Researcher: The target is steroid Delta-isomerase from Pseudomonas putida: MNLPTAQEVQGLMARYIELVDVGDIEAIVQMYADDATVEDPFGQPPIHGREQIAAFYRQGLGGGKVRACLTGPVRASHNGCGAMPFRVEMVWNGQPCALDVIDVMRFDEHGRIQTMQAYWSEVNLSVREPQ

The starting nanobody, numbered sequentially, is: QVQLQESGGGLVQPGGSLRLSCAASGFTFNTALVGWVRQAPGEGREWVSAIGASDGSTYYADSVKGRFTIARDNVKNTLYLLMDSLKSDDTAVYYCARLELRSAFFGNYIEYWGQGTQVTVSS

Structure prediction before any mutation:
């Protein structure tokens, strides 16, 4: 795949959220370039490369109790970038919580994620009643 | 250093009321997820109530809904639990607690706990 079009960026970023929702860590890592960076939350030191990225997703998703969904459309540019709003939900020690996040991604000329920045802080964290 | 100090526990008769307080310092209180956890003798710890960041979202365990009220005073950096219609089953040590997230995926977090305050409901 070449540098993704705006429509392809939308599809790739929606697919990423589906993989987060099911916790398919191997498939998520395969979406990343070998030398990709992740900043989560944005403003912290980036992690580099697939080995560190795999460890990051195992730590965050390995418990198998995280759900994720888009909360609005993916915004995609013509130069292989996109930004998307989504919500992460988990029950933590019996306490249902939700975090509203924006991910910003830049794709490389092979259609893999080169950079990922997750925008959130504790101001985006809420408590919820069980459904 | 994060510090959480509970007060207001004591002995009360069934049907009585009590207000717990938690003085907080060492973090940005008004945007933190904070709440109350209780532990009865021989039991595990369980969340009773929590209040989210600045949006004011709240959680109550089913066993306390309609009887307990959580409140936050961001001027005094104090978390409250107003307990009404107390029952013997509410007897426990009550802890003030905070969750700090370290990534968007809740598997990476730090928990902070106070020393606890005893609530005893006895006729």
């Amino acid at each position: 795949m070449n540098l993704p079009t705006a429509q392809e960026v939308q599809g790739l970023m929606a697919r990423y959220i589906e993989l987060v929702d099911v916790g398919d860590i191997e498939a998520i890592v395969q979406m990343y370039a070998d030398d990709a960076t992740v900043e989560d939350p944005f403003g912290q030191p980036p992690i580099h490369g697939r080995e560190q990225i795999a460890a990051f997703y195992r730590q965050g998703l390995g418990g198998g109790k995280v759900r994720a969904c888009l909360t609005g459309p993916v915004r995609a540019s013509h130069n292989g970038c996109g930004a998307m709003p989504f919500r992460v939900e988990m029950v933590w020690n019996g306490q249902p919580c939700a975090l509203d996040v924006i991910d910003v991604m830049r794709f490389d000329e092979h259609g893999r994620i080169q950079t990922m920045q997750a925008y959130w802080s504790e101001v985006n964290l809420s408590v919820r009643e069980p459904q | 250093q994060v510090q959480l100090q509970e007060s207001g526990g004591g002995l009360v008769q069934p049907g009585g009321s009590l207000r717990l307080s938690c003085a907080a310092s060492g973090f940005t209180f008004n945007t933190a997820l904070v709440g109350w956890v209780r532990q009865a003798p021989g039991e595990g710890r369980e969340w009773v109530s929590a209040i989210g960041a600045s949006d004011g979202s709240t959680y109550y365990a089913d066993s306390v809904k309609g009887r307990f009220t959580i409140a936050r005073d961001n001027v005094k950096n104090t978390l409250y639990l107003l307990m009404d219609s107390l029952k013997s089953d509410d007897t426990a040590v009550y802890y003030c607690a905070r969750l700090e997230l370290r990534s968007a995926f809740f598997g990476n977090y730090i928990e902070y706990w106070g020393q606890g305050t005893q609530v005893t409901v006895s006729s």

Modeller: Every structure and binding outcome here is computed, not measured.

Researcher: Identify the impact of A53G, L101M, R102L and S103G together on binding strength.

Modeller: Predicted strength is about the same, so the starting design remains our reference. In CDR3, M101 keeps the leucine's contacts and adds target M90, L102 stays peripheral, and G103 loosens contact with target F56. In CDR2, G53 loses target V123 but keeps its backbone hydrogen bond to L125.

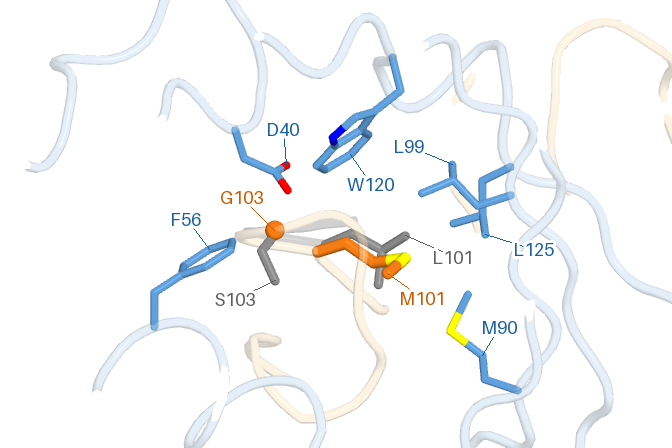
L101M and S103G near target F56, M90, L99 and W120, with old side chains gray, new ones orange and target residues blue. Only one of the repeated predictions is pictured each time, with dashes for its possible hydrogen bonds; some don't hold up in repeat predictions, and the text doesn't count them.

Researcher: How do A50Y, A53I, F106W and G107S alter recognition of the target?

Modeller: Predicted recognition is essentially unchanged, and the reference stays. The pose shifts: Y50 lies against target L125 and V127 instead of Q95, and I53 hydrogen-bonds to target E122 instead of L125. W106 still meets target M90, while S107 bonds to the backbone of target G60.

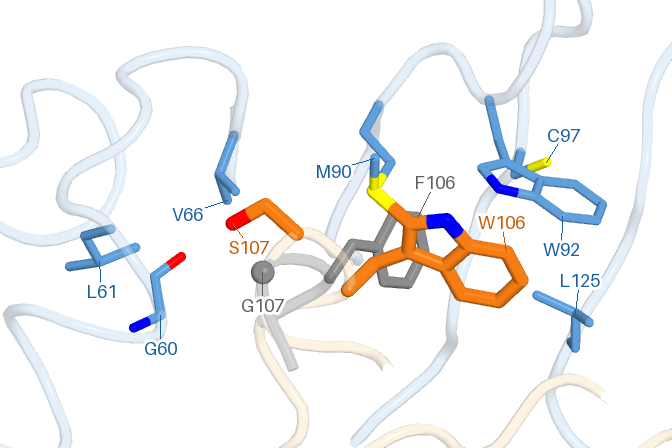
F106W and G107S near target G60, M90, W92 and C97.

Researcher: Is G107N an upgrade?

Modeller: No, more of a predicted sidegrade, and it isn't kept. Where glycine only grazes the target, asparagine's amide bonds to the backbone of target G60. Binder S57 loses its bond to target V127, which may offset that.

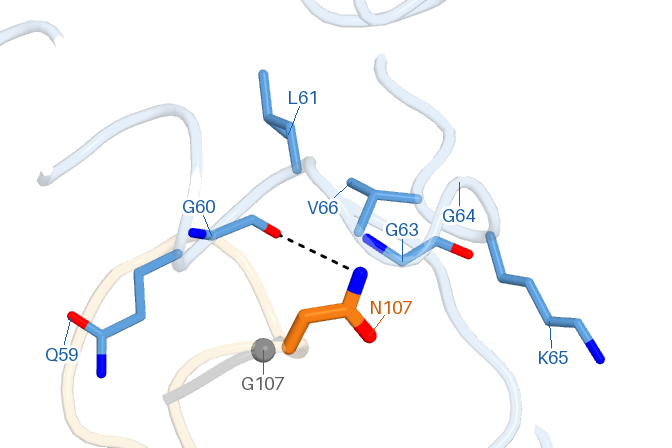
G107N near target Q59, G60 and L61.

Researcher: Classify binding after R102L, A104V, F106G and G107N as increased, decreased or unchanged.

Modeller: About unchanged in the prediction, so the reference stands. V104 trades a backbone hydrogen bond to target D40 for packing against D40 and L99. G106 gives up nearly all the ring's contacts, N107 bonds to the backbone of target Q59, and L102 remains marginal. The ring at 106 seems dispensable, at least in this combination.

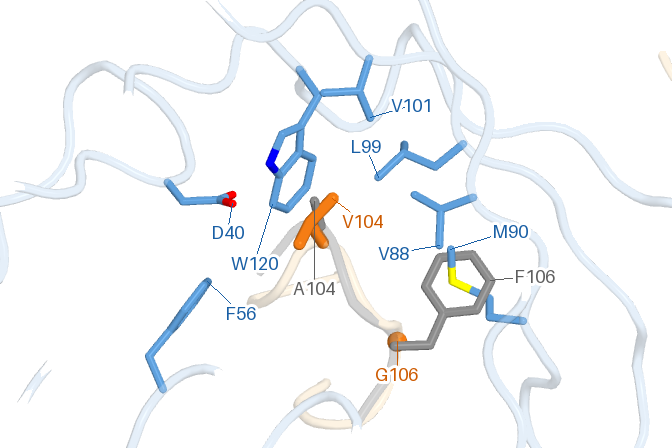
A104V and F106G near target D40, M90, L99 and W120.

Researcher: Comment on whether combining A53G, S54G, S103G and F106L favours or disfavours binding.

Modeller: It favours predicted binding, and this mutant becomes the reference. S54 has no steady contact, whereas G54 forms backbone hydrogen bonds with target E122 and L125. G53 and G103 now only brush the target, and L106 keeps target M90 from the ring's wider patch. Glycine's flexibility may let CDR2 fit against the target's backbone, but no single swap can take the credit.

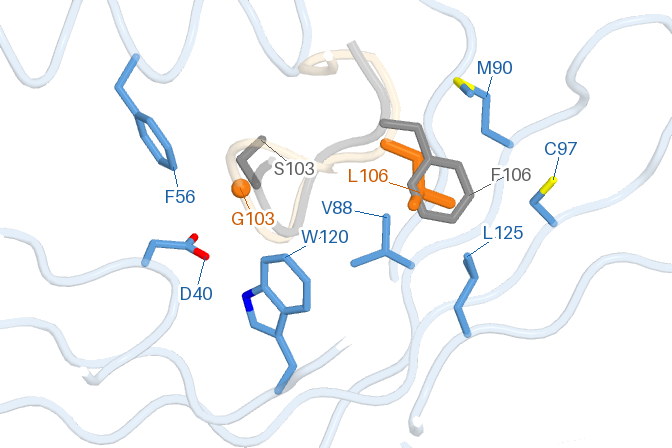
F106L and S103G near target F56, V88, M90 and W120.

Researcher: Is binding better after G53A, R102G, G103S and L106F, or not?

Modeller: Not. It's predicted to be far worse, and the reference holds. No reliable pose emerges, so contacts can't explain the drop. Three swaps restore starting residues, which casts suspicion on R102G. Leucine is tolerated there in earlier mutants, and glycine might make CDR3 too floppy, but the restored residues could also sit badly with G54.

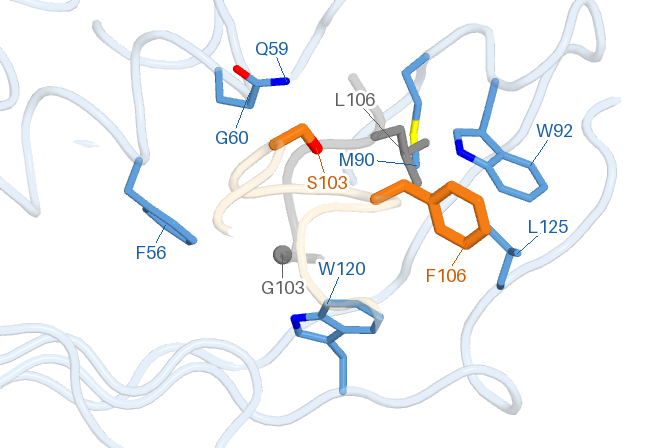
L106F and G103S with target F56, M90, W92 and W120.

Researcher: What is the impact of N108L on binding strength?

Modeller: Predicted strength probably decreases, so N108 stays. Leucine extends this CDR3 position's contact from target Q59 to F56 and G60, while binder G54 loses its bond to target L125. A polar amide may suit the spot beside target Q59 better than extra hydrophobic bulk.

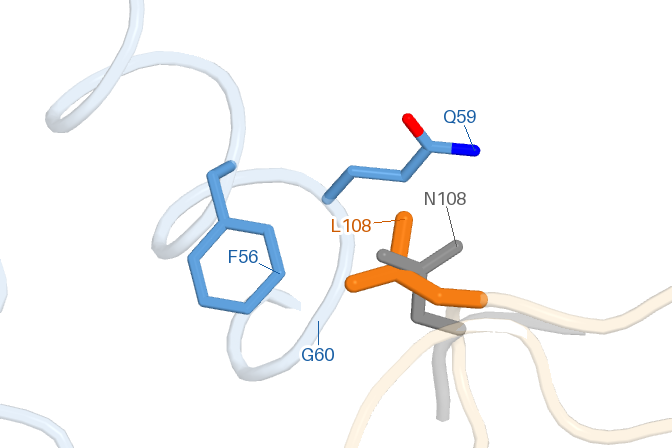
N108L near target F56, Q59 and G60.

Researcher: How does G53A alone alter recognition?

Modeller: Modelled recognition hardly changes, and glycine stays. The added methyl rests against target E122 and V123, where glycine makes little contact, and binder T58 gains a backbone bond to target V127. Against that, binder G54 loses its bond to target L125, and binder R98 its salt bridge to target E122.

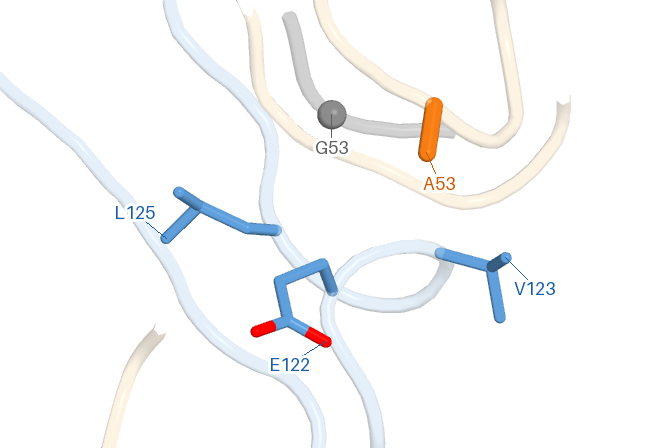
G53A near target E122, V123 and L125.

Researcher: Is Y59N an upgrade?

Modeller: Yes, a predicted upgrade, and the new reference. Tyrosine at this CDR2 position leans only on target Q95. Asparagine keeps that contact, adds target V127 and P130, and hydrogen-bonds to the backbone of R128. A short amide seems well suited to the backbone just past the end of that strand, even though binder G54 loses its bond to target L125.

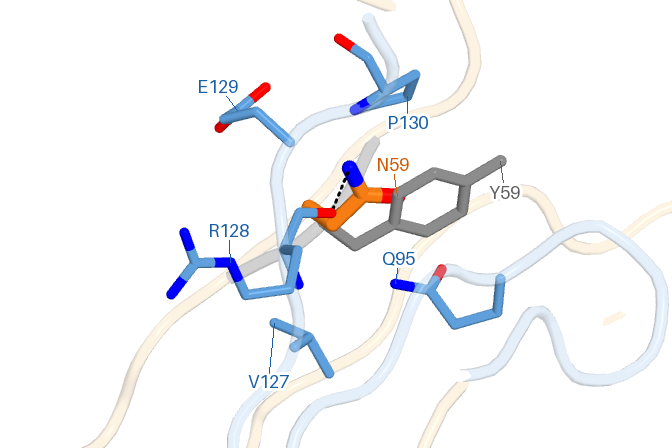
Y59N near target Q95, V127, R128 and P130, with the old binder laid onto the new pose.

Researcher: Classify the effect of L33F on binding.

Modeller: Roughly unchanged, as computed, so leucine stays. In CDR1, the ring keeps leucine's contacts with target W92, L125 and V127 and adds C97, and binder G54 regains its bond to target L125. Leucine apparently covers this hydrophobic patch well enough.

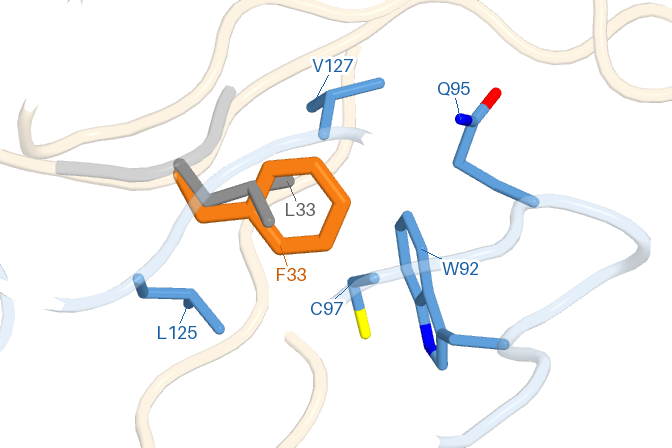
L33F near target W92, C97, L125 and V127.

Researcher: With N59 in place, does G53A favour or disfavour binding?

Modeller: It is predicted to do neither, and the reference is unchanged. Both residues make a backbone bond to target L125. Alanine adds contact with target V123, and framework W47 bonds to the backbone of target W92 and N93, yet these extra contacts bring no clear benefit.

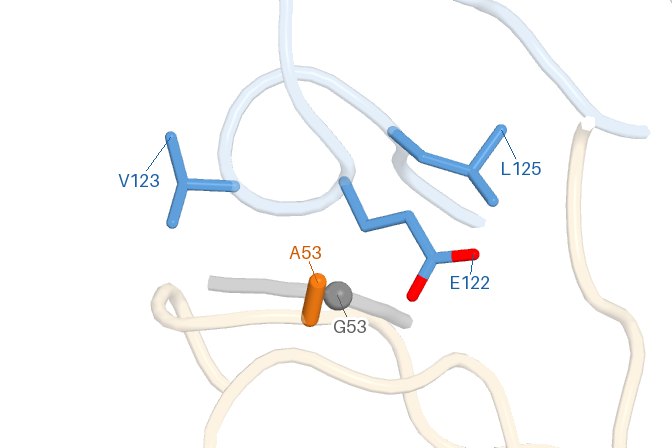
G53A beside target E122, V123 and L125.

Researcher: Is binding better after G52A, or not?

Modeller: Slightly better in the prediction, yes, and this mutant becomes the reference. Glycine only skims the target strand from L125 to V127, while alanine's methyl settles against S126, perhaps filling a small gap. Binder Y109 also gains a hydrogen bond to target W92, though binder G53 loses its bond to target L125.

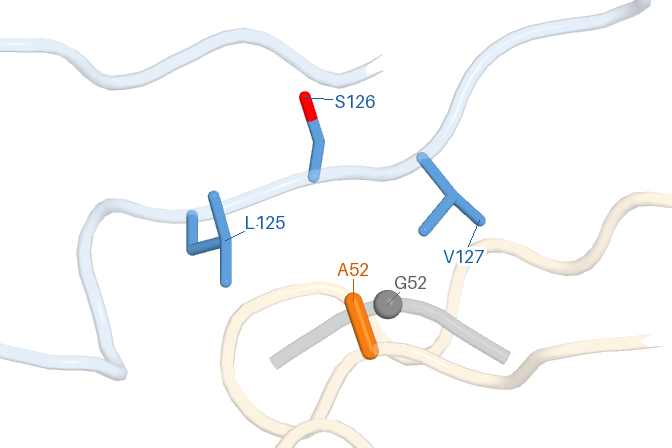
G52A near target L125, S126 and V127.

Researcher: Identify the impact of N59Y on binding strength.

Modeller: Predicted strength decreases, so N59 stays. Tyrosine still hydrogen-bonds to target Q95 and reaches P130, but loses the V127 contact and the bond to the R128 backbone. CDR3 contacts shift too, with binder F105 leaving target F56. Asparagine comes out ahead in both directions, which suggests that its fit here matters.

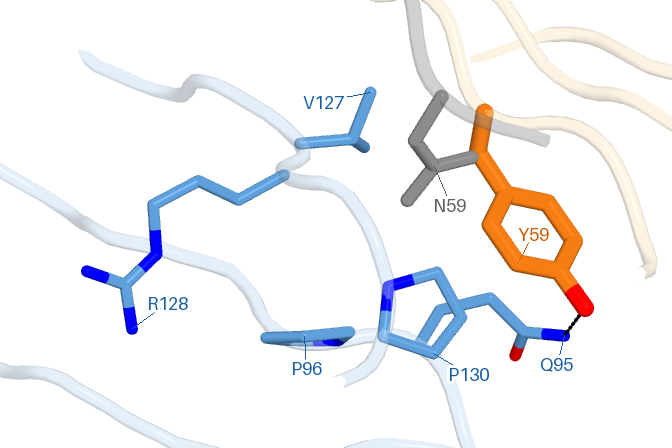
N59Y near target Q95, V127, R128 and P130.

Researcher: How does T58A alter recognition?

Modeller: Predicted recognition is much the same, and the swap isn't kept. Either residue at this CDR2 position makes only glancing contact with target V127 and E129. Some contacts elsewhere drop out, including those of binder Y109 and E111 with target W92, at no evident cost.

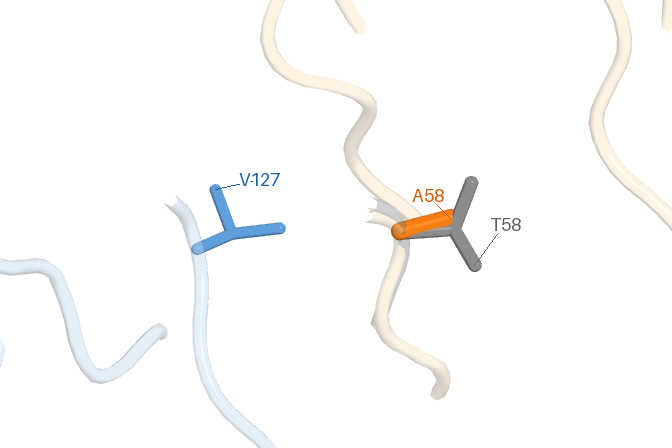
T58A near target V127.

Researcher: Which design is best overall?

Modeller: The one carrying G52A, A53G, S54G, Y59N, S103G and F106L. It is predicted to bind far better than the start, with a confidently modelled interface: QVQLQESGGGLVQPGGSLRLSCAASGFTFNTALVGWVRQAPGEGREWVSAIAGGDGSTNYADSVKGRFTIARDNVKNTLYLLMDSLKSDDTAVYYCARLELRGAFLGNYIEYWGQGTQVTVSS

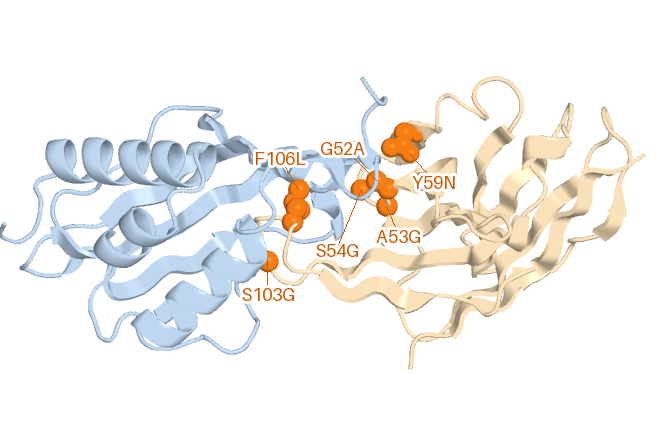
The final complex, with the target pale blue, the binder pale orange and side chains that differ from the start as orange spheres.

Researcher: What does this target want from a binder?

Modeller: The predictions favour a CDR2 of small residues lying along the target from E122 to R128. The clearest preference is asparagine over tyrosine at binder 59, bonding to target Q95 and the R128 backbone. Alanine at 52 helps slightly, 53 takes glycine or alanine, and glycine at 54 belongs to a favourable combination.

They also favour hydrophobic CDR3 residues: L101 and A104 against target W120, F105 against target V20, F56, Y57 and L61, and L106 against target M90. F105 is never swapped, so its importance is inferred from contacts alone. Binder L33 covers target L125 and V127, while binder W47, L99 and Y109 surround target W92. Binder K65 and R98 supply positive charges for target E129 and E122, respectively.

Larger aromatics at binder 33, or at 50 and 106 in combination, bring no predicted gain. The predictions argue against tyrosine at 59, probably against leucine at 108, and most strongly against combining R102G with reversions at 53, 103 and 106.